The binder, a nanobody, covered a patch of dynein light chain Tctex-type 1 where two helices and their neighbouring loops presented a mix of hydrophobic and acidic side chains. All structures and binding effects described here were computed predictions, with no experimental measurements behind them.

Target sequence: MSVEHSHDLVNMECFDVTYTTDIIRKIVEDILNKNQFNSENIDKWSRQIVDSCQKSLSEIYNSFKTIITTMIIPKNDENIHIGNACLWDYQIDGSTIIKWENDSMYCVVSAFALSLSSTT

Starting nanobody: QVQLQESGGGLVQAGGSLRLSCTTSGFIYYPPTLSWFRQAPGEEREFVGAINYSGSRIYYADSVKGRFTISRDNAKNTFYLQMNSLKTEDTAVYYCAAMKRASLYVYDESEYDYWGQGTQVTVSS

Co-folded model of the target and the binder:
């Protein structure tokens, strides 16, 4: 249990990776878990996922700019690898990448939150 | 509708122990931060401690460090305050509170959107 440096962080808003990841995973599960891949539904599902994630994150990180991207890809024998790079305030800003799957498809959601606050 | 309910308060002798529970309900998503505050008669409400979603960050007021322990069980929608080595100055109504936001201003009661009704803790000498 770490409480060191907690006072240094008390005066800031910062990205909570674990919390954000669990919320996004639940949103993807609610929208996709009962579905099989269908190219005709990708636009609808993508919009539902992005809109729900953005709504939830705007309530949690109301002083941040947020970016949500998603991809829905049919499953094949090959794995999917996603990477990001960010040059920002590592104490405050953050991101997470969620790779979700069921029997027929992958869904990748990337979320980024950047503070609008002035830098010190 | 979101509700927080404290339990486990009571009368205890100085040097004793007590465990408070706070059960949460009605949240669509678990709160990112849960906290305990307390208020003694005639005093302002003061921060006791807070815990983030995963339990990886736990905060305590200086007056309770080493004596109190906060934990949460997200599967049971419950979090706890274990109070050891109680002193008469710990006598207060204890409140649990929850944030909607991922704010690090855990000591500021204005950051908390939901509050319980409180449970009385009385420490006798």

Numbering runs sequentially along each chain and follows no antibody scheme. At the start, the binder's CDR1 and CDR2 lay against the target helix bearing T18, Y19, D22, I23 and I27. CDR3 reached target M12, C14 and I60 to N62. Every edit was made in the binder, on the parent sequence, meaning the best design up to that point.

## Mutant 1: L104R

L104 in CDR3 rested against target M12 and C14, with a backbone hydrogen bond to M12. In a word, the predicted effect of L104R was neutral, and it was not kept. The arginine only grazed target V10 and E13, while the binder shifted to bring its Y59 onto target M12 and its R101 onto I60. These gains may have offset the lost leucine contacts.

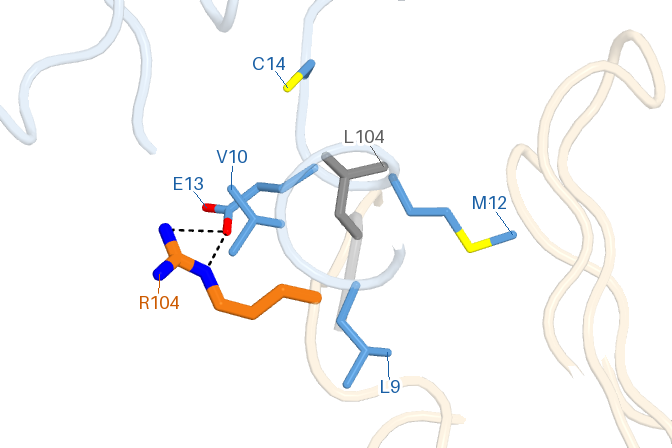
L104R, with the old side chain in gray, the new one in orange and target L9, V10, M12, E13 and C14 in blue. The close-ups each come from a single predicted structure, whose polar contacts are dashed; the text follows the consensus of the predictions, so the two can differ.

## Mutant 2: Y30S

Y30 in CDR1 hydrogen-bonded to target Y19 through its backbone. Compared with the parent sequence, the Y30S binder showed a gain in predicted affinity, and the edit was carried forward. Serine made the same bond, so the contacts did not explain the gain.

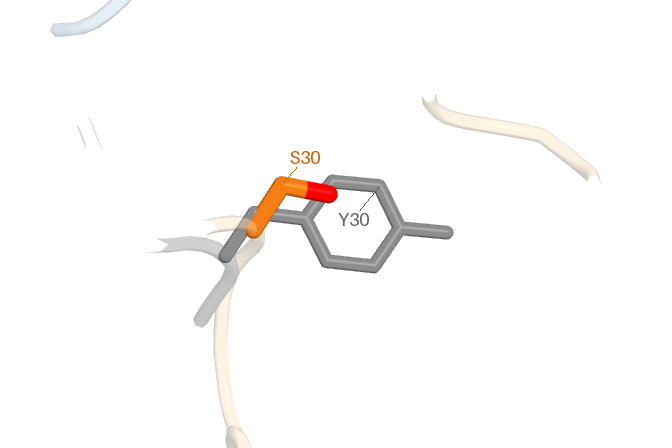
Y30S, with no target residue close enough to be drawn.

## Mutant 3: A102V and L104R

In CDR3, A102 touched target Y61 and made backbone hydrogen bonds with C14 and I60, while L104 lay against target M12 and C14. The double mutant was predicted to outperform the parent sequence by a wide margin, and both edits were kept.

In a shifted pose, V102 retained the I60 bond and Y61 contact and also met target E13. R104 formed a salt bridge with E13, which binder R101 gave up, and a hydrogen bond to target S117. Binder P32 and A50 gained contacts with target I60 and M12, respectively. Since L104R alone had been neutral, the larger valine may have seated the loop so that the arginine could pair with the acid.

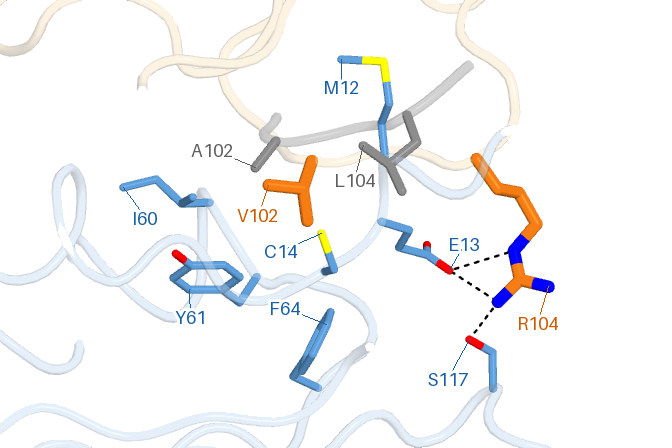
A102V and L104R among target residues including E13, I60, Y61 and S117.

## Mutant 4: S30L and N52Y

S30 held the backbone bond to target Y19, and N52 in CDR2 brushed target M12 and D16. Carrying S30L and N52Y, the binder was expected to attach far less firmly, and both were dropped. L30 kept the bond, but Y52 found no stable partner, and the binder moved, losing contacts with target K26, I60 and M12. Added bulk at either position could have been responsible.

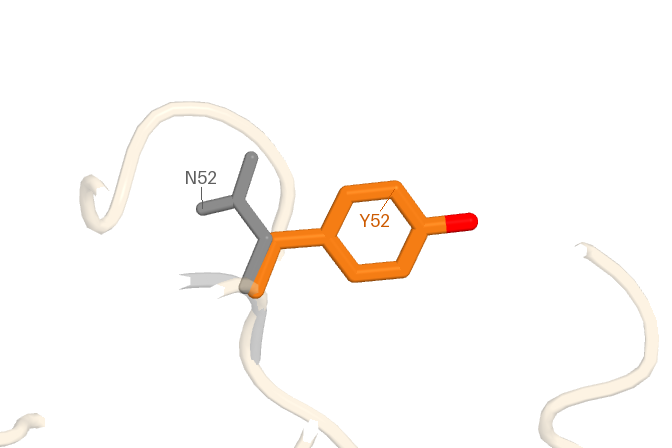
N52Y, with the old binder laid onto the new pose and no target residue near enough to draw.

## Mutant 5: K100R

K100 in CDR3 made only glancing contact with target E59 and I60. The K100R binder was a comparable predicted hit to the parent sequence, which stayed in place. Arginine leaned on E59, but binder R104 lost its packing against target E13, perhaps an even trade.

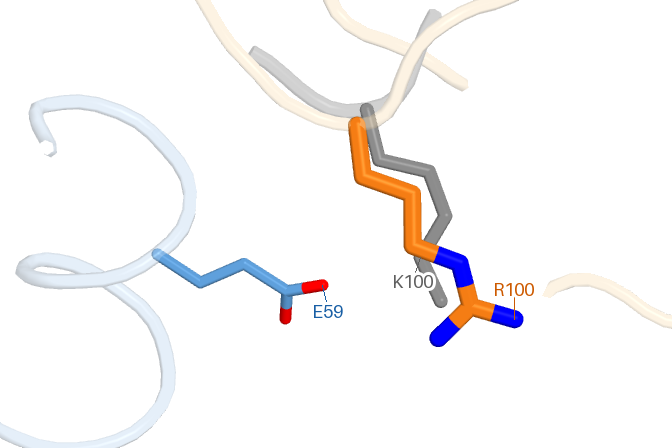
K100R beside target E59.

## Mutant 6: R57L

R57 in CDR2 hydrogen-bonded to the backbone of target N11 and Q91 and lay along M12 and C14. Modelled binding under R57L was severely impaired, so arginine stayed. Leucine made no lasting contact, and the pose changed at the cost of contacts with target I60, M12 and D16. It probably lacked both the reach and the hydrogen-bond donors this site called for.

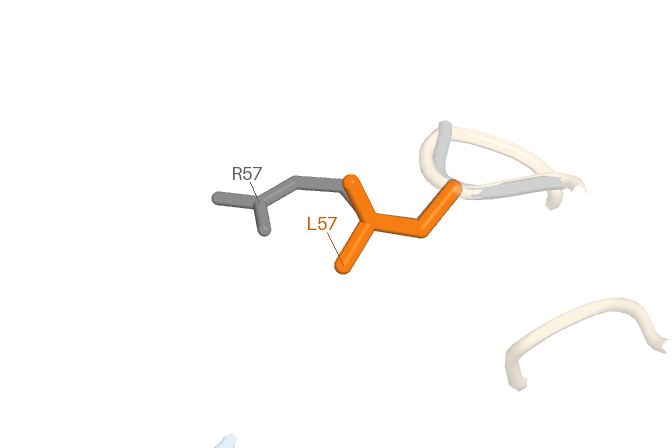
R57L, with the old binder laid onto the new pose and no target residue within drawing range.

## Mutant 7: V106L

V106 in CDR3 sat against target M12. The prediction for V106L came down to one word, neutral, and valine was retained. Leucine also met M12, while binder N52 replaced A50 against that methionine. The position appeared to tolerate a somewhat larger hydrophobic group.

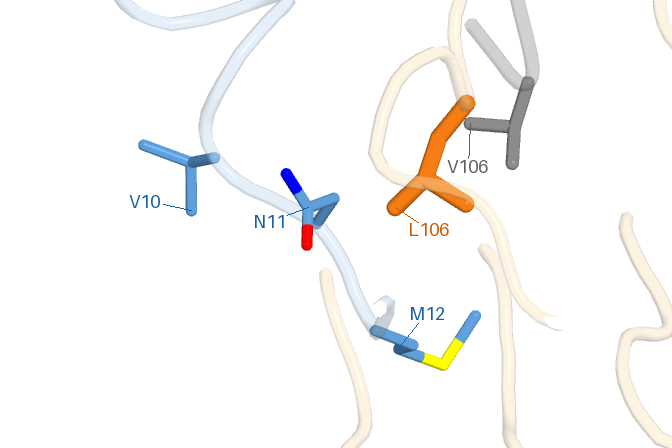
V106L with target V10, N11 and M12.

## Mutant 8: Y29L

Y29 in CDR1 lay across target I23 and K26. Relative to the parent sequence, Y29L showed a large loss of computed affinity and was set aside. Leucine settled against target Y19, D22 and I23 in a shifted pose, and binder S30 lost its bond to Y19. Contacts of binder P32 and A50 went too, despite some gains in CDR3. The longer aromatic side chain may have held CDR1 in register on the helix.

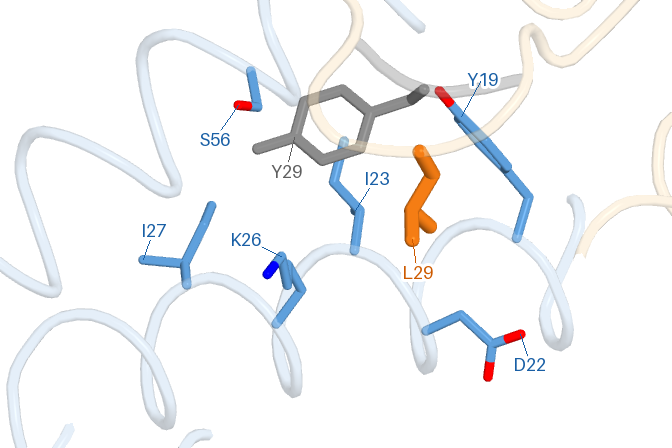
Y29L with target Y19, D22, I23, K26, I27 and S56.

## Mutant 9: S103G

S103 in CDR3 lightly touched target M12 and E13. The S103G binder was predicted to underperform the parent sequence and was not kept. Glycine made backbone hydrogen bonds with both residues, but binder S54 lost a hydrogen bond to target D16. That loss, or the cost of ordering a more flexible loop, may have outweighed the new bonds.

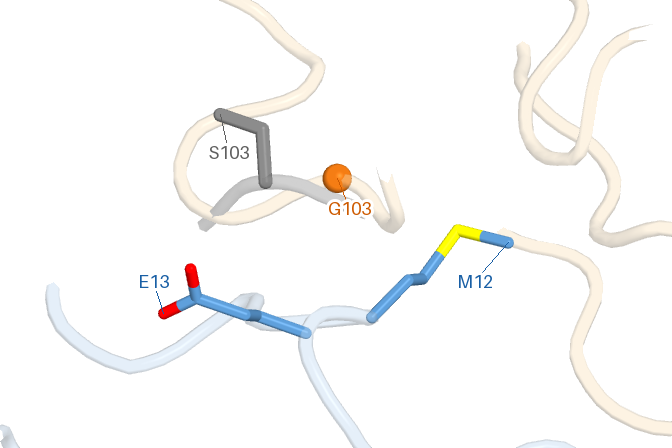
S103G next to target M12 and E13.

## Mutant 10: V106D

V106 supplied a hydrophobic contact with target M12. With V106D, the binder was expected to hold on much less firmly, and the edit was discarded. Aspartate had no stable contact, and as the pose moved, binder A50 left M12 and S54 lost a bond to target D16. As leucine had been tolerated, the likely problem was placing a charge beside methionine.

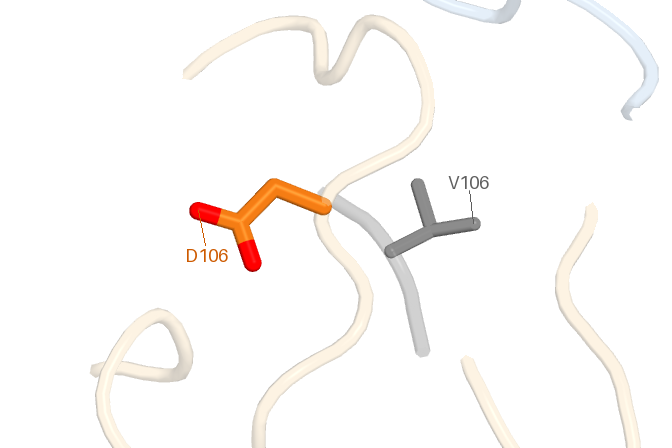
V106D, with the old binder overlaid on the new pose and no target residue close enough to show.

## Mutant 11: P32L and Y53F

P32 in CDR1 contacted target Y19 and I60, while Y53 in CDR2 lay on target T18 and Y19 and hydrogen-bonded to D22. The binder with both edits was a far weaker predicted hit than the parent sequence, and neither was kept. L32 missed I60, F53 lacked the hydroxyl that bonded to D22, and binder S54 lost its bonds to target D16. Either edit, or both, could have caused the drop.

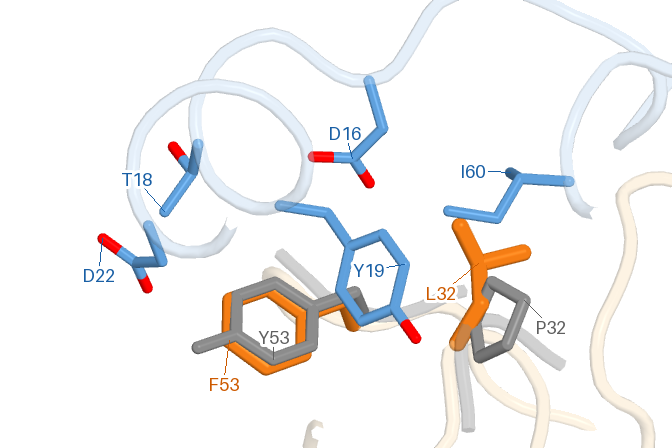
P32L and Y53F with target D16, T18, Y19, D22 and I60.

## Mutant 12: V102A

V102 touched target E13 and Y61 and shared a backbone bond with I60. Predicted binding under V102A was greatly impaired, so valine stayed. Alanine kept the I60 and Y61 contacts but not E13, and the shifted binder lost its P32 and A50 contacts. This reversal isolated the valine's importance alongside R104, and suggested that its branched side chain helped set the whole pose.

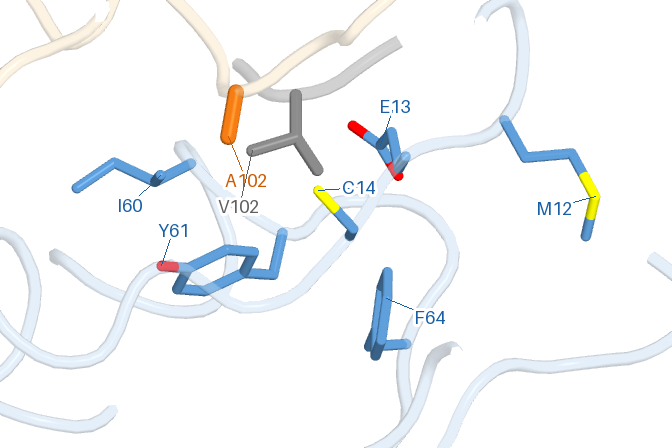
V102A with target M12, E13, C14, I60, Y61 and F64.

## Mutant 13: Y59M

Y59 in CDR2 rested on target V10. Against the parent sequence, the Y59M binder showed a gain in modelled affinity and became the new parent. Methionine kept the contact and binder R57 also reached V10, although A50 left target M12. A slimmer, flexible side chain may have let the target loop fit more closely.

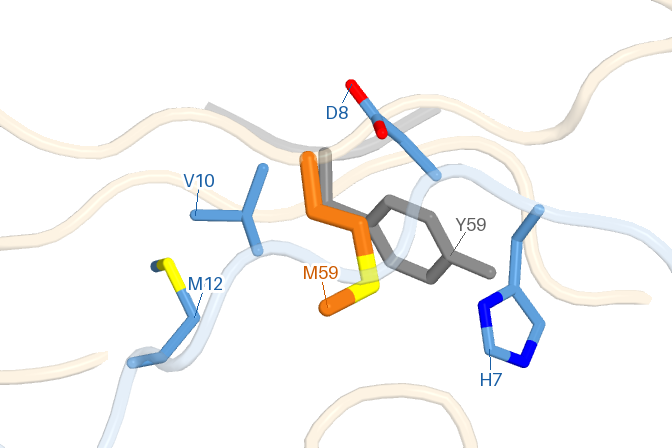
Y59M near target H7, D8, V10 and M12.

## Mutant 14: V102A and Y107S

In CDR3, V102 engaged target E13, I60 and Y61, and Y107 lay against target H7. This mutant was computed to fall far short of the parent sequence, and both edits were dropped. A102 again lost E13. S107 touched target V10 and hydrogen-bonded to the backbone of D8 and V10, while binder R57 lost its V10 contact. Given mutant 12, V102A probably sufficed for the decline, leaving the effect of Y107S unknown.

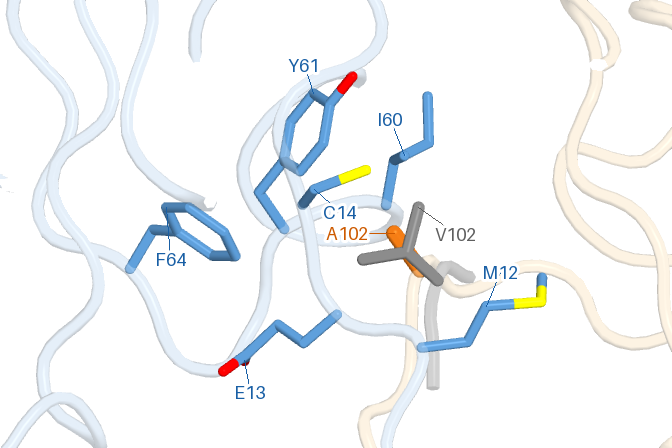
V102A amid target residues including E13, I60 and Y61.

## Mutant 15: N52R and R57I

N52 skimmed target M12 and D16, while R57 lay along target V10, M12 and C14 and bonded to the backbone of N11 and Q91. Under N52R and R57I, predicted binding was heavily impaired, and neither was kept. R52 only brushed target N11 and D16, I57 made no stable contact, and binder S54 lost its D16 bonds as the pose moved. Losing R57 was the likely cause, as in mutant 6, though N52R may have contributed.

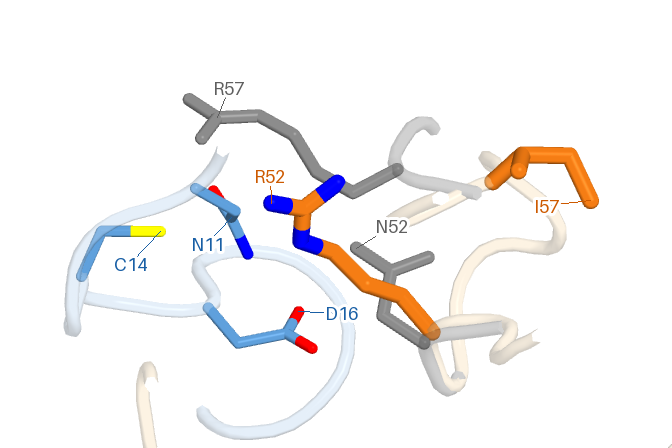
N52R and R57I with target N11, C14 and D16, the old binder laid onto the new pose.

## What the predictions favored

The best design was mutant 13, which carried Y30S, Y59M, A102V and L104R. It was predicted to bind far better than the start, with a confidently modelled interface.

Final nanobody: QVQLQESGGGLVQAGGSLRLSCTTSGFIYSPPTLSWFRQAPGEEREFVGAINYSGSRIMYADSVKGRFTISRDNAKNTFYLQMNSLKTEDTAVYYCAAMKRVSRYVYDESEYDYWGQGTQVTVSS

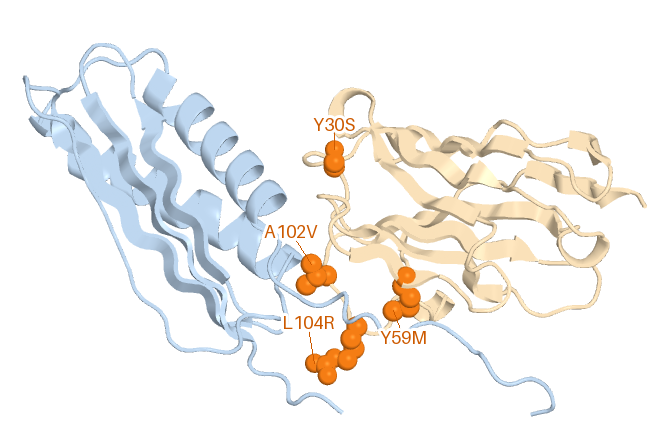
The final complex, with the target in pale blue, the binder in pale orange and side chains that differ from the start as orange spheres.

Along the target loop from V10 to C14, the predictions favored a binder with arginine at 57 to bond to the backbone, methionine over tyrosine at 59, and valine or leucine at 106 against target M12. They also favored valine at 102, between target E13 and Y61, together with an arginine at 104 that paired with E13.

On the helices, they favored tyrosine over leucine at binder position 29 and a small serine at 30, with P32 and Y53 retained, although those two were only changed together. Binder framework residues Y60, D62 and K65 also met target S6 to D8 but were never varied.

The single edits to avoid were those that shrank V102, put glycine at 103, placed an acid at 106, or swapped R57 or Y29 for leucine. Larger residues at 52 were suspect but never tested alone. New local contacts often failed to compensate when the binder lost its modelled hold on target I60 through P32 or on target D16 through S54.